# A nanobody against a bacterial CSD domain-containing protein

Target, a CSD domain-containing protein from Bacteria: MEHGTVKWFNAEKGYGFITREDGSDVFVHFSAIQGDGYKTLEEGQSVTFDIEESDRGPQAVNVVKD

Starting nanobody (VHH), numbered sequentially along the chain: QVQLQESGGGLVQPGGSLRLSCAASGFTIGDGFMYWVRQAPEKGLEWVSTIFGPENYIYYKESVKGRFTVSRDNAKNTLYLQMNSLKPEDAAQYYCATDDPDSRPFTMSYRGQGTQVTVSS

Predicted complex (target, then binder):
């Protein structure tokens, strides 16, 4: 489980990037956003998430707005 | 009319280096996701690396991290893969790929014909 900050999120396309604590960025798709609210993120939003390694590269999963 | 053309493959000894090129036309390579993938005989496509956007978000498969370097030349609309310290398990047909702009990322809808990398001892 990691903490990070949303770098940007395109609500029309449904994806964006989260800046990790080490300064690197990781991809996030809207389907990984948890909770009952909107499946969107805003630039600068603090989030908690996991990293899923896949045969297509790392992605943020289980993303919760802080 | 997205088109991708890979080149630069060849035969190398273990520990050798190759630089692959991917010439793109019909779109600007700096605006979206691009990928290097590979396929060994009797295996499916394997993701190798991703590069995205003007800010150069770059990711590598763990087994190639530190040995492979992705770069691009926007003036030539060309993506590169510098492969160092090549191992027999790196032998494959290498492809560059990109997504349909209307699809979610990582669909890899477009790819070229590939270029063969052979590593023999």
């Amino acid at each position: 489980m990691e903490h990070g900050t949303v770098k940007w999120f395109n609500a029309e396309k449904g994806y964006g990037f989260i800046t990790r604590e080490d300064g690197s960025d990781v991809f996030v798709h809207f389907s990984a956003i948890q909770g009952d609210g909107y499946k969107t993120l805003e630039e600068g939003q603090s989030v908690t998430f996991d990293i899923e390694e896949s045969d297509r590269g790392p992605q943020a999963v289980n993303v919760v707005k802080d | 009319q997205v088109q991708l053309q890979e080149s630069g493959g060849g035969l190398v000894q273990p520990g050798g280096s190759l630089r692959l090129s991917c010439a793109a036309s019909g779109f600007t390579i700096g605006d979206g996701f691009m990928y290097w993938v590979r396929q060994a005989p009797e295996k499916g496509l394997e993701w190798v690396s991703t590069i995205f956007g003007p800010e150069n978000y770059i990711y590598y498969k763990e087994s190639v991290k530190g040995r492979f370097t992705v770069s691009r030349d926007n003036a030539k609309n060309t993506l590169y893969l510098q492969m160092n310290s090549l191992k027999p398990e790196d032998a494959a047909q290498y492809y560059c790929a990109t997504d349909d702009p209307d699809s979610r990322p990582f669909t890899m809808s477009y790819r070229g014909q590939g270029t063969q990398v052979t590593v023999s001892s």

All structures and binding effects here are model predictions, and experiments might show something different.

## The binder's CDR loops

Step 1. Log: Y57T + F106G + T107E against the starting sequence, predicted binding worse. The binder loses aromatic rings at 57 in CDR2 and 106 in CDR3, and gains a negative charge at 107. Neither version can be placed reliably on the target, so contacts cannot explain the result. The starting sequence remains the working design.

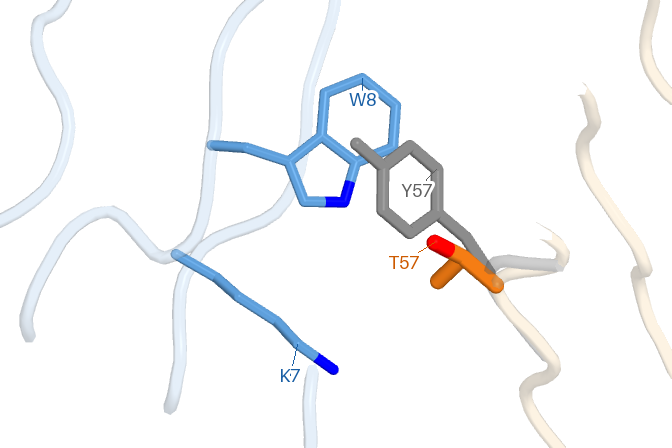
Binder change Y57T beside target K7 and W8, with the old binder laid onto the new pose, the old side chain in gray, the new one in orange and target residues in blue. Throughout, dashed lines are the polar contacts of just the one model drawn; the text goes by what most predictions agree on, which may be fewer bonds.

Step 2. If F52Y + Y57M + P105L is introduced, the predicted verdict for binding is little or no change. In CDR2, position 52 gains a hydroxyl and 57 trades its ring for a flexible hydrophobic chain, while CDR3 loses a rigid proline. Placement is still uncertain. All three positions keep substantial nonpolar surface, which may be why the set is tolerated. It is not carried forward.

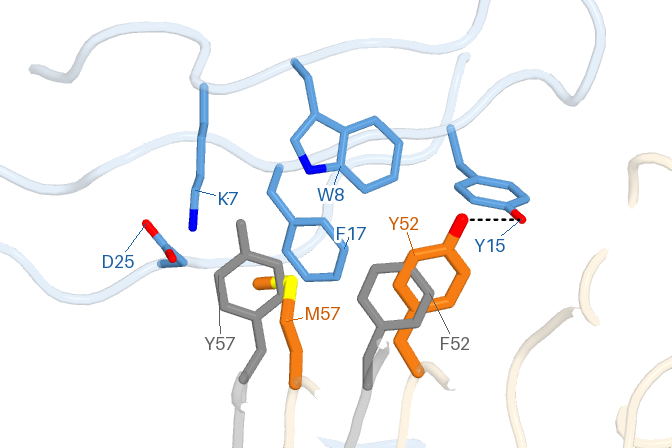
Binder changes Y57M + F52Y, with target K7, W8, Y15, F17 and D25.

Step 3. Variant Y59M + R104S + F106W has a predicted affinity similar to that of the working design. Unlike the start, it settles into a defined position. Binder M59 in CDR2 rests against target F17, V26 and F27. In CDR3, W106 lies against target F27 and R56 and hydrogen-bonds to R56 through its backbone, while S104 makes no lasting contact. A clearer pose does not bring a better result here, and the working design stays as it is.

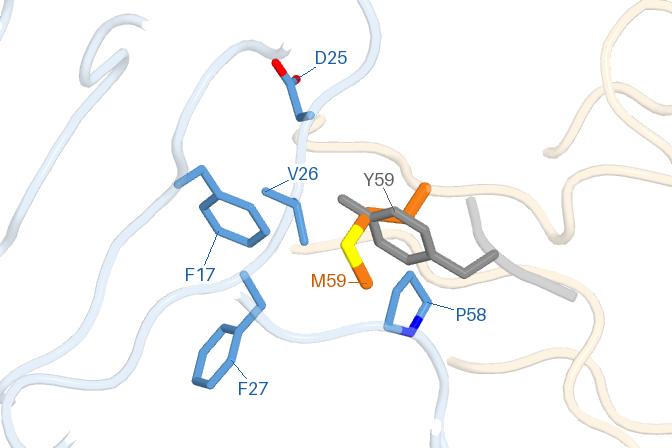
Binder change Y59M, with target F17, D25, V26, F27 and P58.

Step 4. Log: P101H + F106N against the working design, predicted binding worse. Both changes fall in CDR3, where histidine replaces a proline that restricts the backbone and a small amide replaces a hydrophobic ring. Either could be costly, and with no dependable pose on either side the cause stays open. Both are dropped.

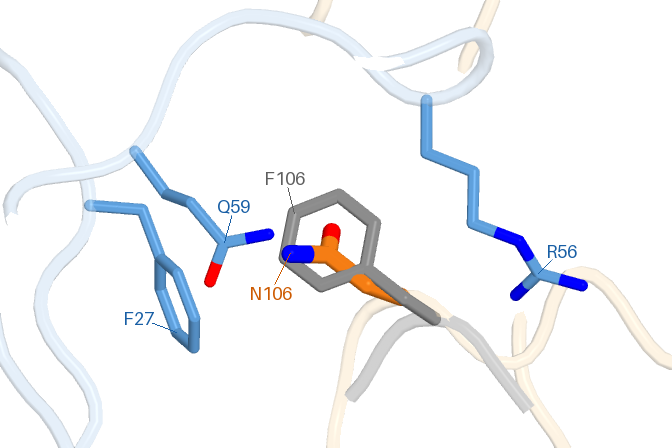
Binder change F106N, with target F27, R56 and Q59.

Step 5. If F33V + F52W is introduced, binding is predicted to be impaired. The side chain at 33 in CDR1 shrinks and loses its ring, while the one at 52 in CDR2 grows. Both remain hydrophobic, so size or shape may matter, though there are no trustworthy contacts to check this against. The pair is set aside.

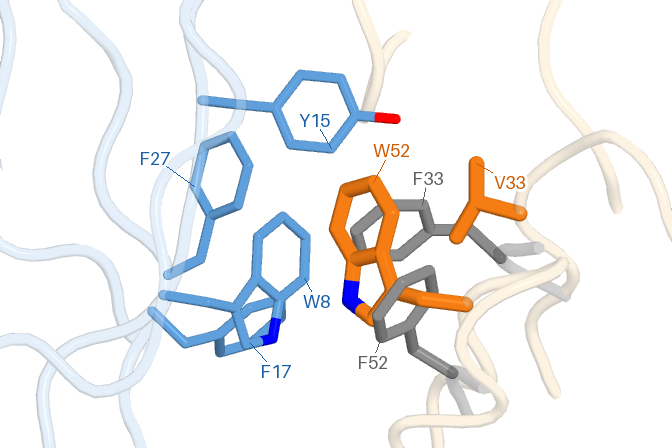
Binder changes F52W + F33V, with target W8, Y15, F17 and F27.

Step 6. Variant E55D + Y59T + F106E has lower predicted affinity than the working design. CDR2 gets a shorter acid at 55 and a smaller side chain at 59, and CDR3 gets a carboxylate in place of the ring at 106. The binding geometry remains unresolved, and no single change can be blamed. The starting sequence stays in place.

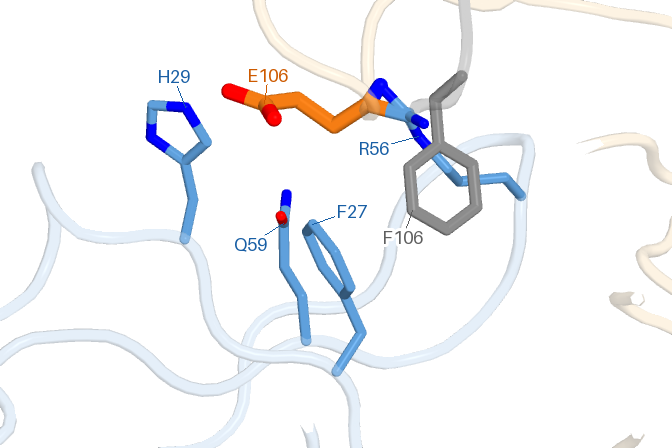
Binder change F106E, with target F27, H29, R56 and Q59.

## Around target F27 and the R56 loop

Step 7. Log: G32S + F106Y against the working design, predicted binding better. The binder now takes a well-defined pose. Its Y106 lies against target F27, R56, G57 and Q59, with one hydrogen bond from its backbone to R56 and another to the backbone of target P58. Binder S32, in CDR1, has no persistent contact.

Tyrosine keeps the ring of phenylalanine and adds a hydroxyl, which plausibly suits a site offering both an aromatic neighbor and exposed backbone. S32 could still help indirectly by making its loop less flexible, so the credit stays with the pair. Both changes enter the working design.

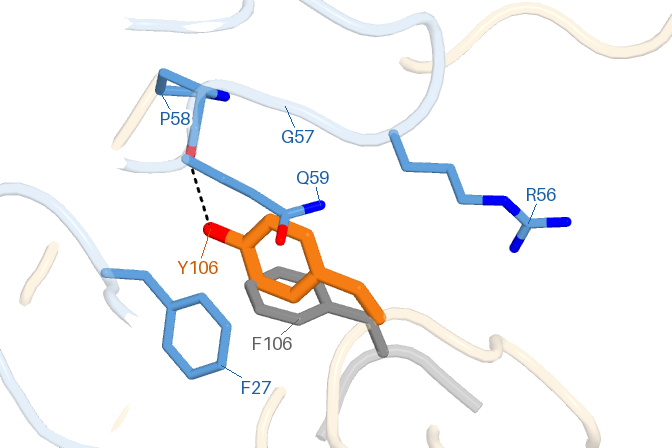
Binder change F106Y, with target F27, R56, G57, P58 and Q59.

Step 8. If E55Q + Y106I is introduced, the predicted verdict is a large impairment of binding. Binder E55 has no stable partner in the working design, whereas Y106 spans target F27 and the R56 loop. The variant can no longer be placed with confidence. Isoleucine is hydrophobic but has neither a flat face nor a hydroxyl, which suggests that hydrophobicity alone is not enough at 106. Neither change is kept.

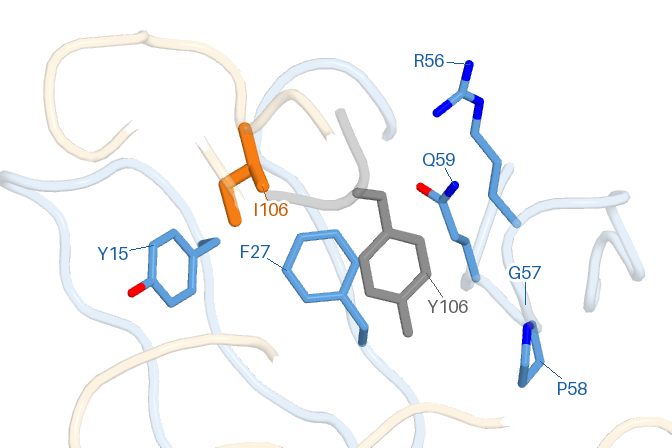
Binder change Y106I, with the variant laid onto the earlier design's pose beside target Y15, F27, R56, G57, P58 and Q59.

Step 9. Variant E55I + Y106A has far lower predicted affinity than the working design. The defined pose is lost again. A methyl group at 106 probably cannot cover the surface that tyrosine covers between target F27 and Q59. As in step 8, binder position 55 loses its charge at the same time, so the two effects cannot be separated. The variant is discarded.

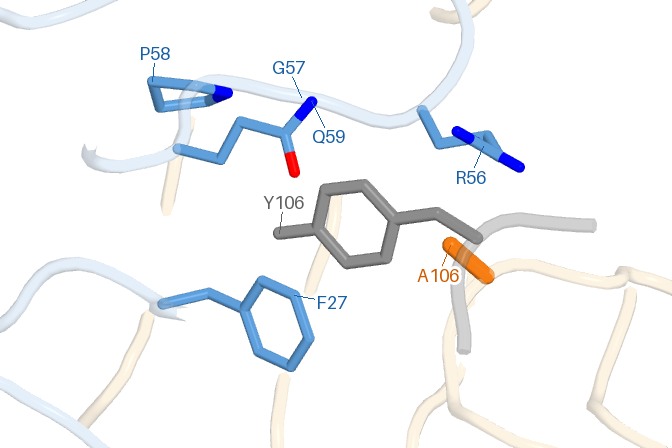
Binder change Y106A, with target F27, R56, G57, P58 and Q59.

Step 10. Log: Y57T + P105Y + Y106G against the working design, predicted binding far worse. Before the changes, binder Y57 hydrogen-bonds to target W8 and leans on F17 and D25, while binder P105 sits against target Y15 and F27. Afterward no reliable arrangement emerges. Two contacting rings are gone, and removing a proline while adding a glycine may loosen CDR3. The new ring at 105 does not rescue the set, which is dropped.

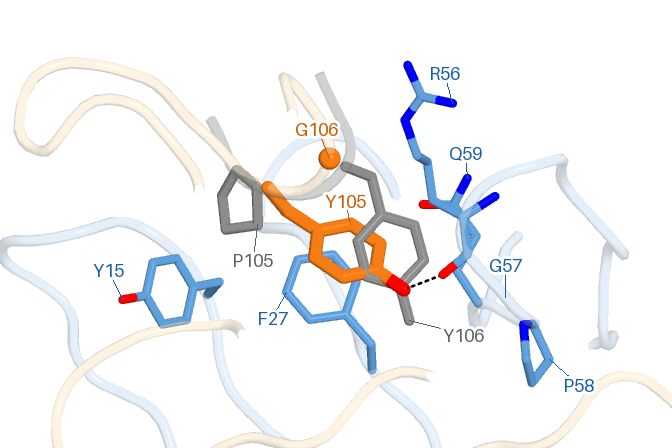
Binder changes Y106G + P105Y, with target Y15, F27, R56, G57, P58 and Q59.

Step 11. If F33I + Y57V + Y106R is introduced, binding is expected to weaken. In the working design, binder F33 touches target Y15, F17 and F27, a cluster of aromatic residues on the strands. The variant removes that ring along with those at 57 and 106, and its placement becomes uncertain. Branched aliphatic side chains may match the cluster less well, and arginine at 106 could be repelled by target R56. The working design is unchanged.

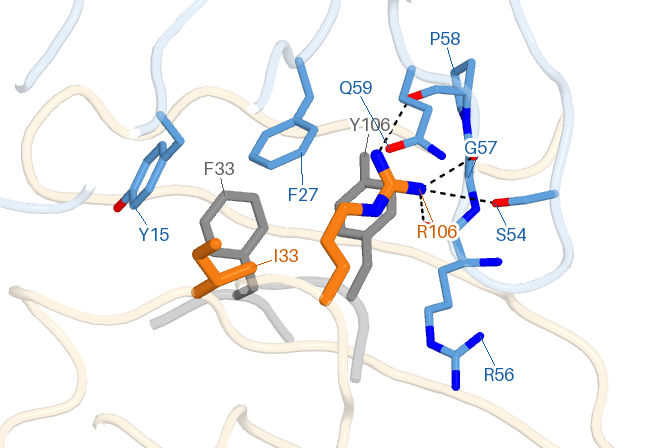
Binder changes Y106R + F33I, with target Y15, F27, S54, R56, G57, P58 and Q59.

Step 12. Variant T50W + T107Q has lower computed affinity than the working design. Binder T50 in CDR2 only grazes target R56, and binder T107 hydrogen-bonds to the same residue through its backbone. With both enlarged, the binder has no settled position even though Y106 is retained. Crowding near target R56 is a possible cause, but there are no new contacts to confirm it. Both threonines stay.

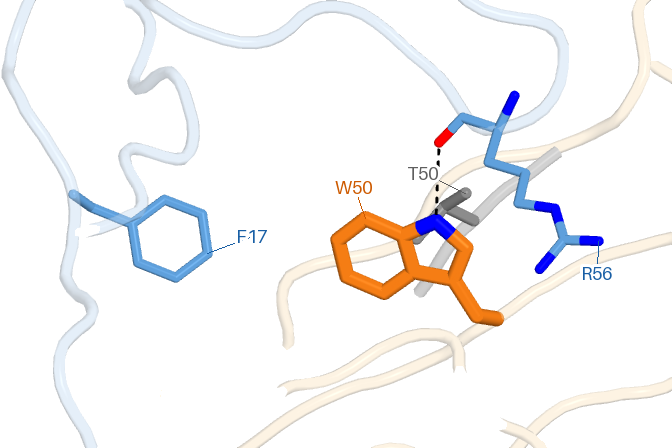
Binder change T50W, with target F17 and R56.

## CDR2 and target W8, F17 and D25

Step 13. Log: F52V + Y59T against the working design, predicted binding far better. Both positions end up touching less of the target. Binder F52 contacts target W8, Y15 and F17, whereas V52 keeps only F17. Binder Y59 contacts target F17, D25 and P58 and hydrogen-bonds to the D25 backbone, whereas T59 also keeps only F17.

The gains appear elsewhere. Binder E55 now lies against target W8 and hydrogen-bonds to N10, and binder framework residue L45 reaches target D55. In exchange, binder F33 leaves target F17, binder W47 stops packing against target D55, and binder Y57 loses its hydrogen bond to target W8.

The smaller side chains seem to let the binder reseat itself more favorably. Y59T also appears in the unfavorable set of step 6, so it does not guarantee a gain. Both changes are carried forward.

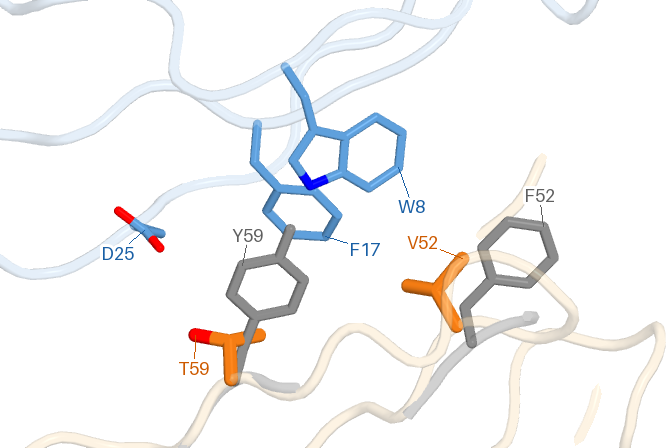
Binder changes Y59T + F52V, with the old binder laid onto the new pose beside target W8, F17 and D25.

Step 14. If Y57F + T107S + S109D is introduced, the predicted verdict is a large improvement in binding. Binder F57 keeps the packing of Y57 against target K7, W8, F17 and D25, but gives up a hydrogen bond to D25. In CDR3, S107 only brushes target R56, where T107 makes a backbone hydrogen bond. Position 109 has no regular contact before or after.

These contacts do not explain so large a gain. A plain ring may be cheaper to bury at 57 than one carrying a hydroxyl, or the CDR3 changes may act through loop shape or charge. All three join the working design.

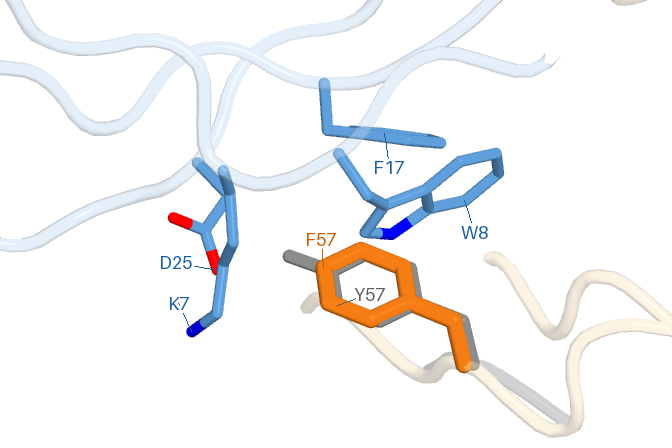
Binder change Y57F, with target K7, W8, F17 and D25.

Step 15. Variant V52I + E55W + M108D has far lower predicted affinity than the working design. Beforehand, binder V52 fits against target W8 and F17, binder E55 touches target W8 and Y15 and hydrogen-bonds to N10, and binder M108 in CDR3 rests on target R56. The variant yields no dependable pose. Added bulk at 52 and 55 may disturb the fit around target W8, and the carboxylate that meets N10 is gone. Aspartate might seem a natural partner for target R56, but it lacks the reach and nonpolar surface of methionine. None of the three is kept.

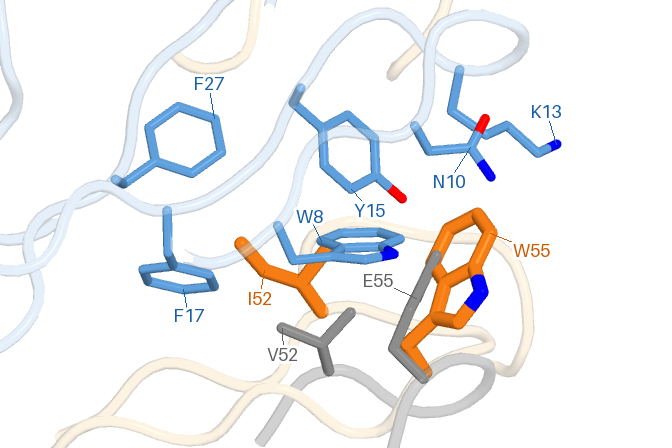
Binder changes E55W + V52I, with target W8, N10, K13, Y15, F17 and F27.

Step 16. Log: F57Y + T59Y against the working design, predicted binding far worse. Restoring both tyrosines brings back much of the arrangement seen before step 13. Binder Y57 hydrogen-bonds to target W8 but no longer packs against it or K7. Binder Y59 bonds to the backbone of target D25 and touches D25 and P58 instead of F17.

Elsewhere, binder F33 regains target F17, and binder W47 trades its backbone pairing with target D55 for packing there and a bond to the R56 backbone. Binder L45 loses target D55, and binder E55 loses its bond to target N10. Since V52 is still present, it appears insufficient to hold the favored seating alone, and the hydrogen bonds from the tyrosines do not make up the loss. The working design keeps F57 and T59.

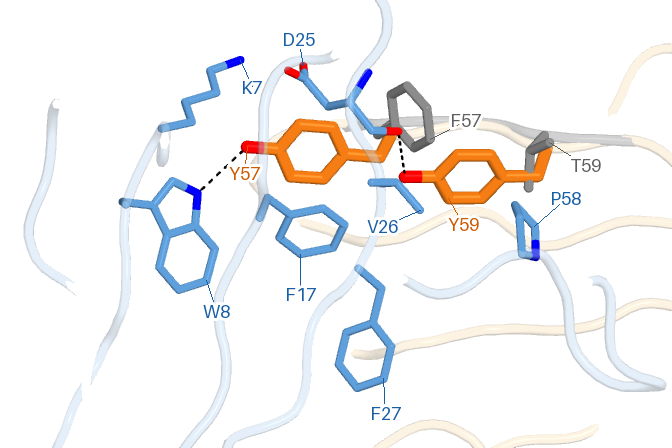
Binder changes F57Y + T59Y, with the old binder laid onto the new pose beside target K7, W8, F17, D25, V26, F27 and P58.

## The whole interface

The best design overall comes from step 14 and carries G32S + F52V + Y57F + Y59T + F106Y + T107S + S109D. It is predicted to bind far better than the start, with a confidently modelled interface.

Final sequence: QVQLQESGGGLVQPGGSLRLSCAASGFTIGDSFMYWVRQAPEKGLEWVSTIVGPENFITYKESVKGRFTVSRDNAKNTLYLQMNSLKPEDAAQYYCATDDPDSRPYSMDYRGQGTQVTVSS

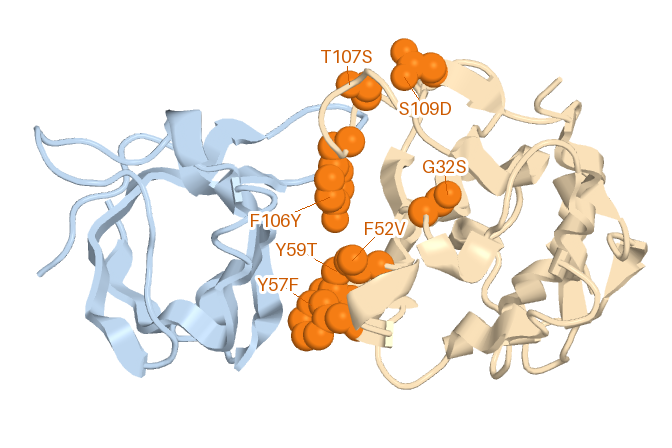
The whole final complex, with the target in pale blue, the binder in pale orange and the side chains that differ from the start as orange spheres.

The predictions favor a binder that covers the target's aromatic W8, Y15, F17 and F27 with mostly nonpolar side chains. Binder F33 and P105 meet target Y15 and F27, and binder Y106 adds a ring against F27, its one remaining steady contact. Every variant without an aromatic residue at 106 fares worse, although each also carries other changes.

In CDR2, the favored combination is compact V52 and T59 on target F17, with phenylalanine at 57 spanning target K7, W8, F17 and D25. Long polar side chains supply hydrogen bonds: binder E55 to target N10, and binder R104 to target S31 while it lies against H29. The target's D55 to P58 stretch is held by the binder's hydrophobic L45, W47 and M108, so the framework contributes too.

With the caution that no change is tested alone, the predictions argue against removing the rings at binder positions 33 and 106, placing threonine or valine at 57, and putting tryptophan at 50, 52 or 55. They also disfavor paired tyrosines at 57 and 59, where the seating of the whole binder seems to matter more than the hydrogen bonds those side chains add.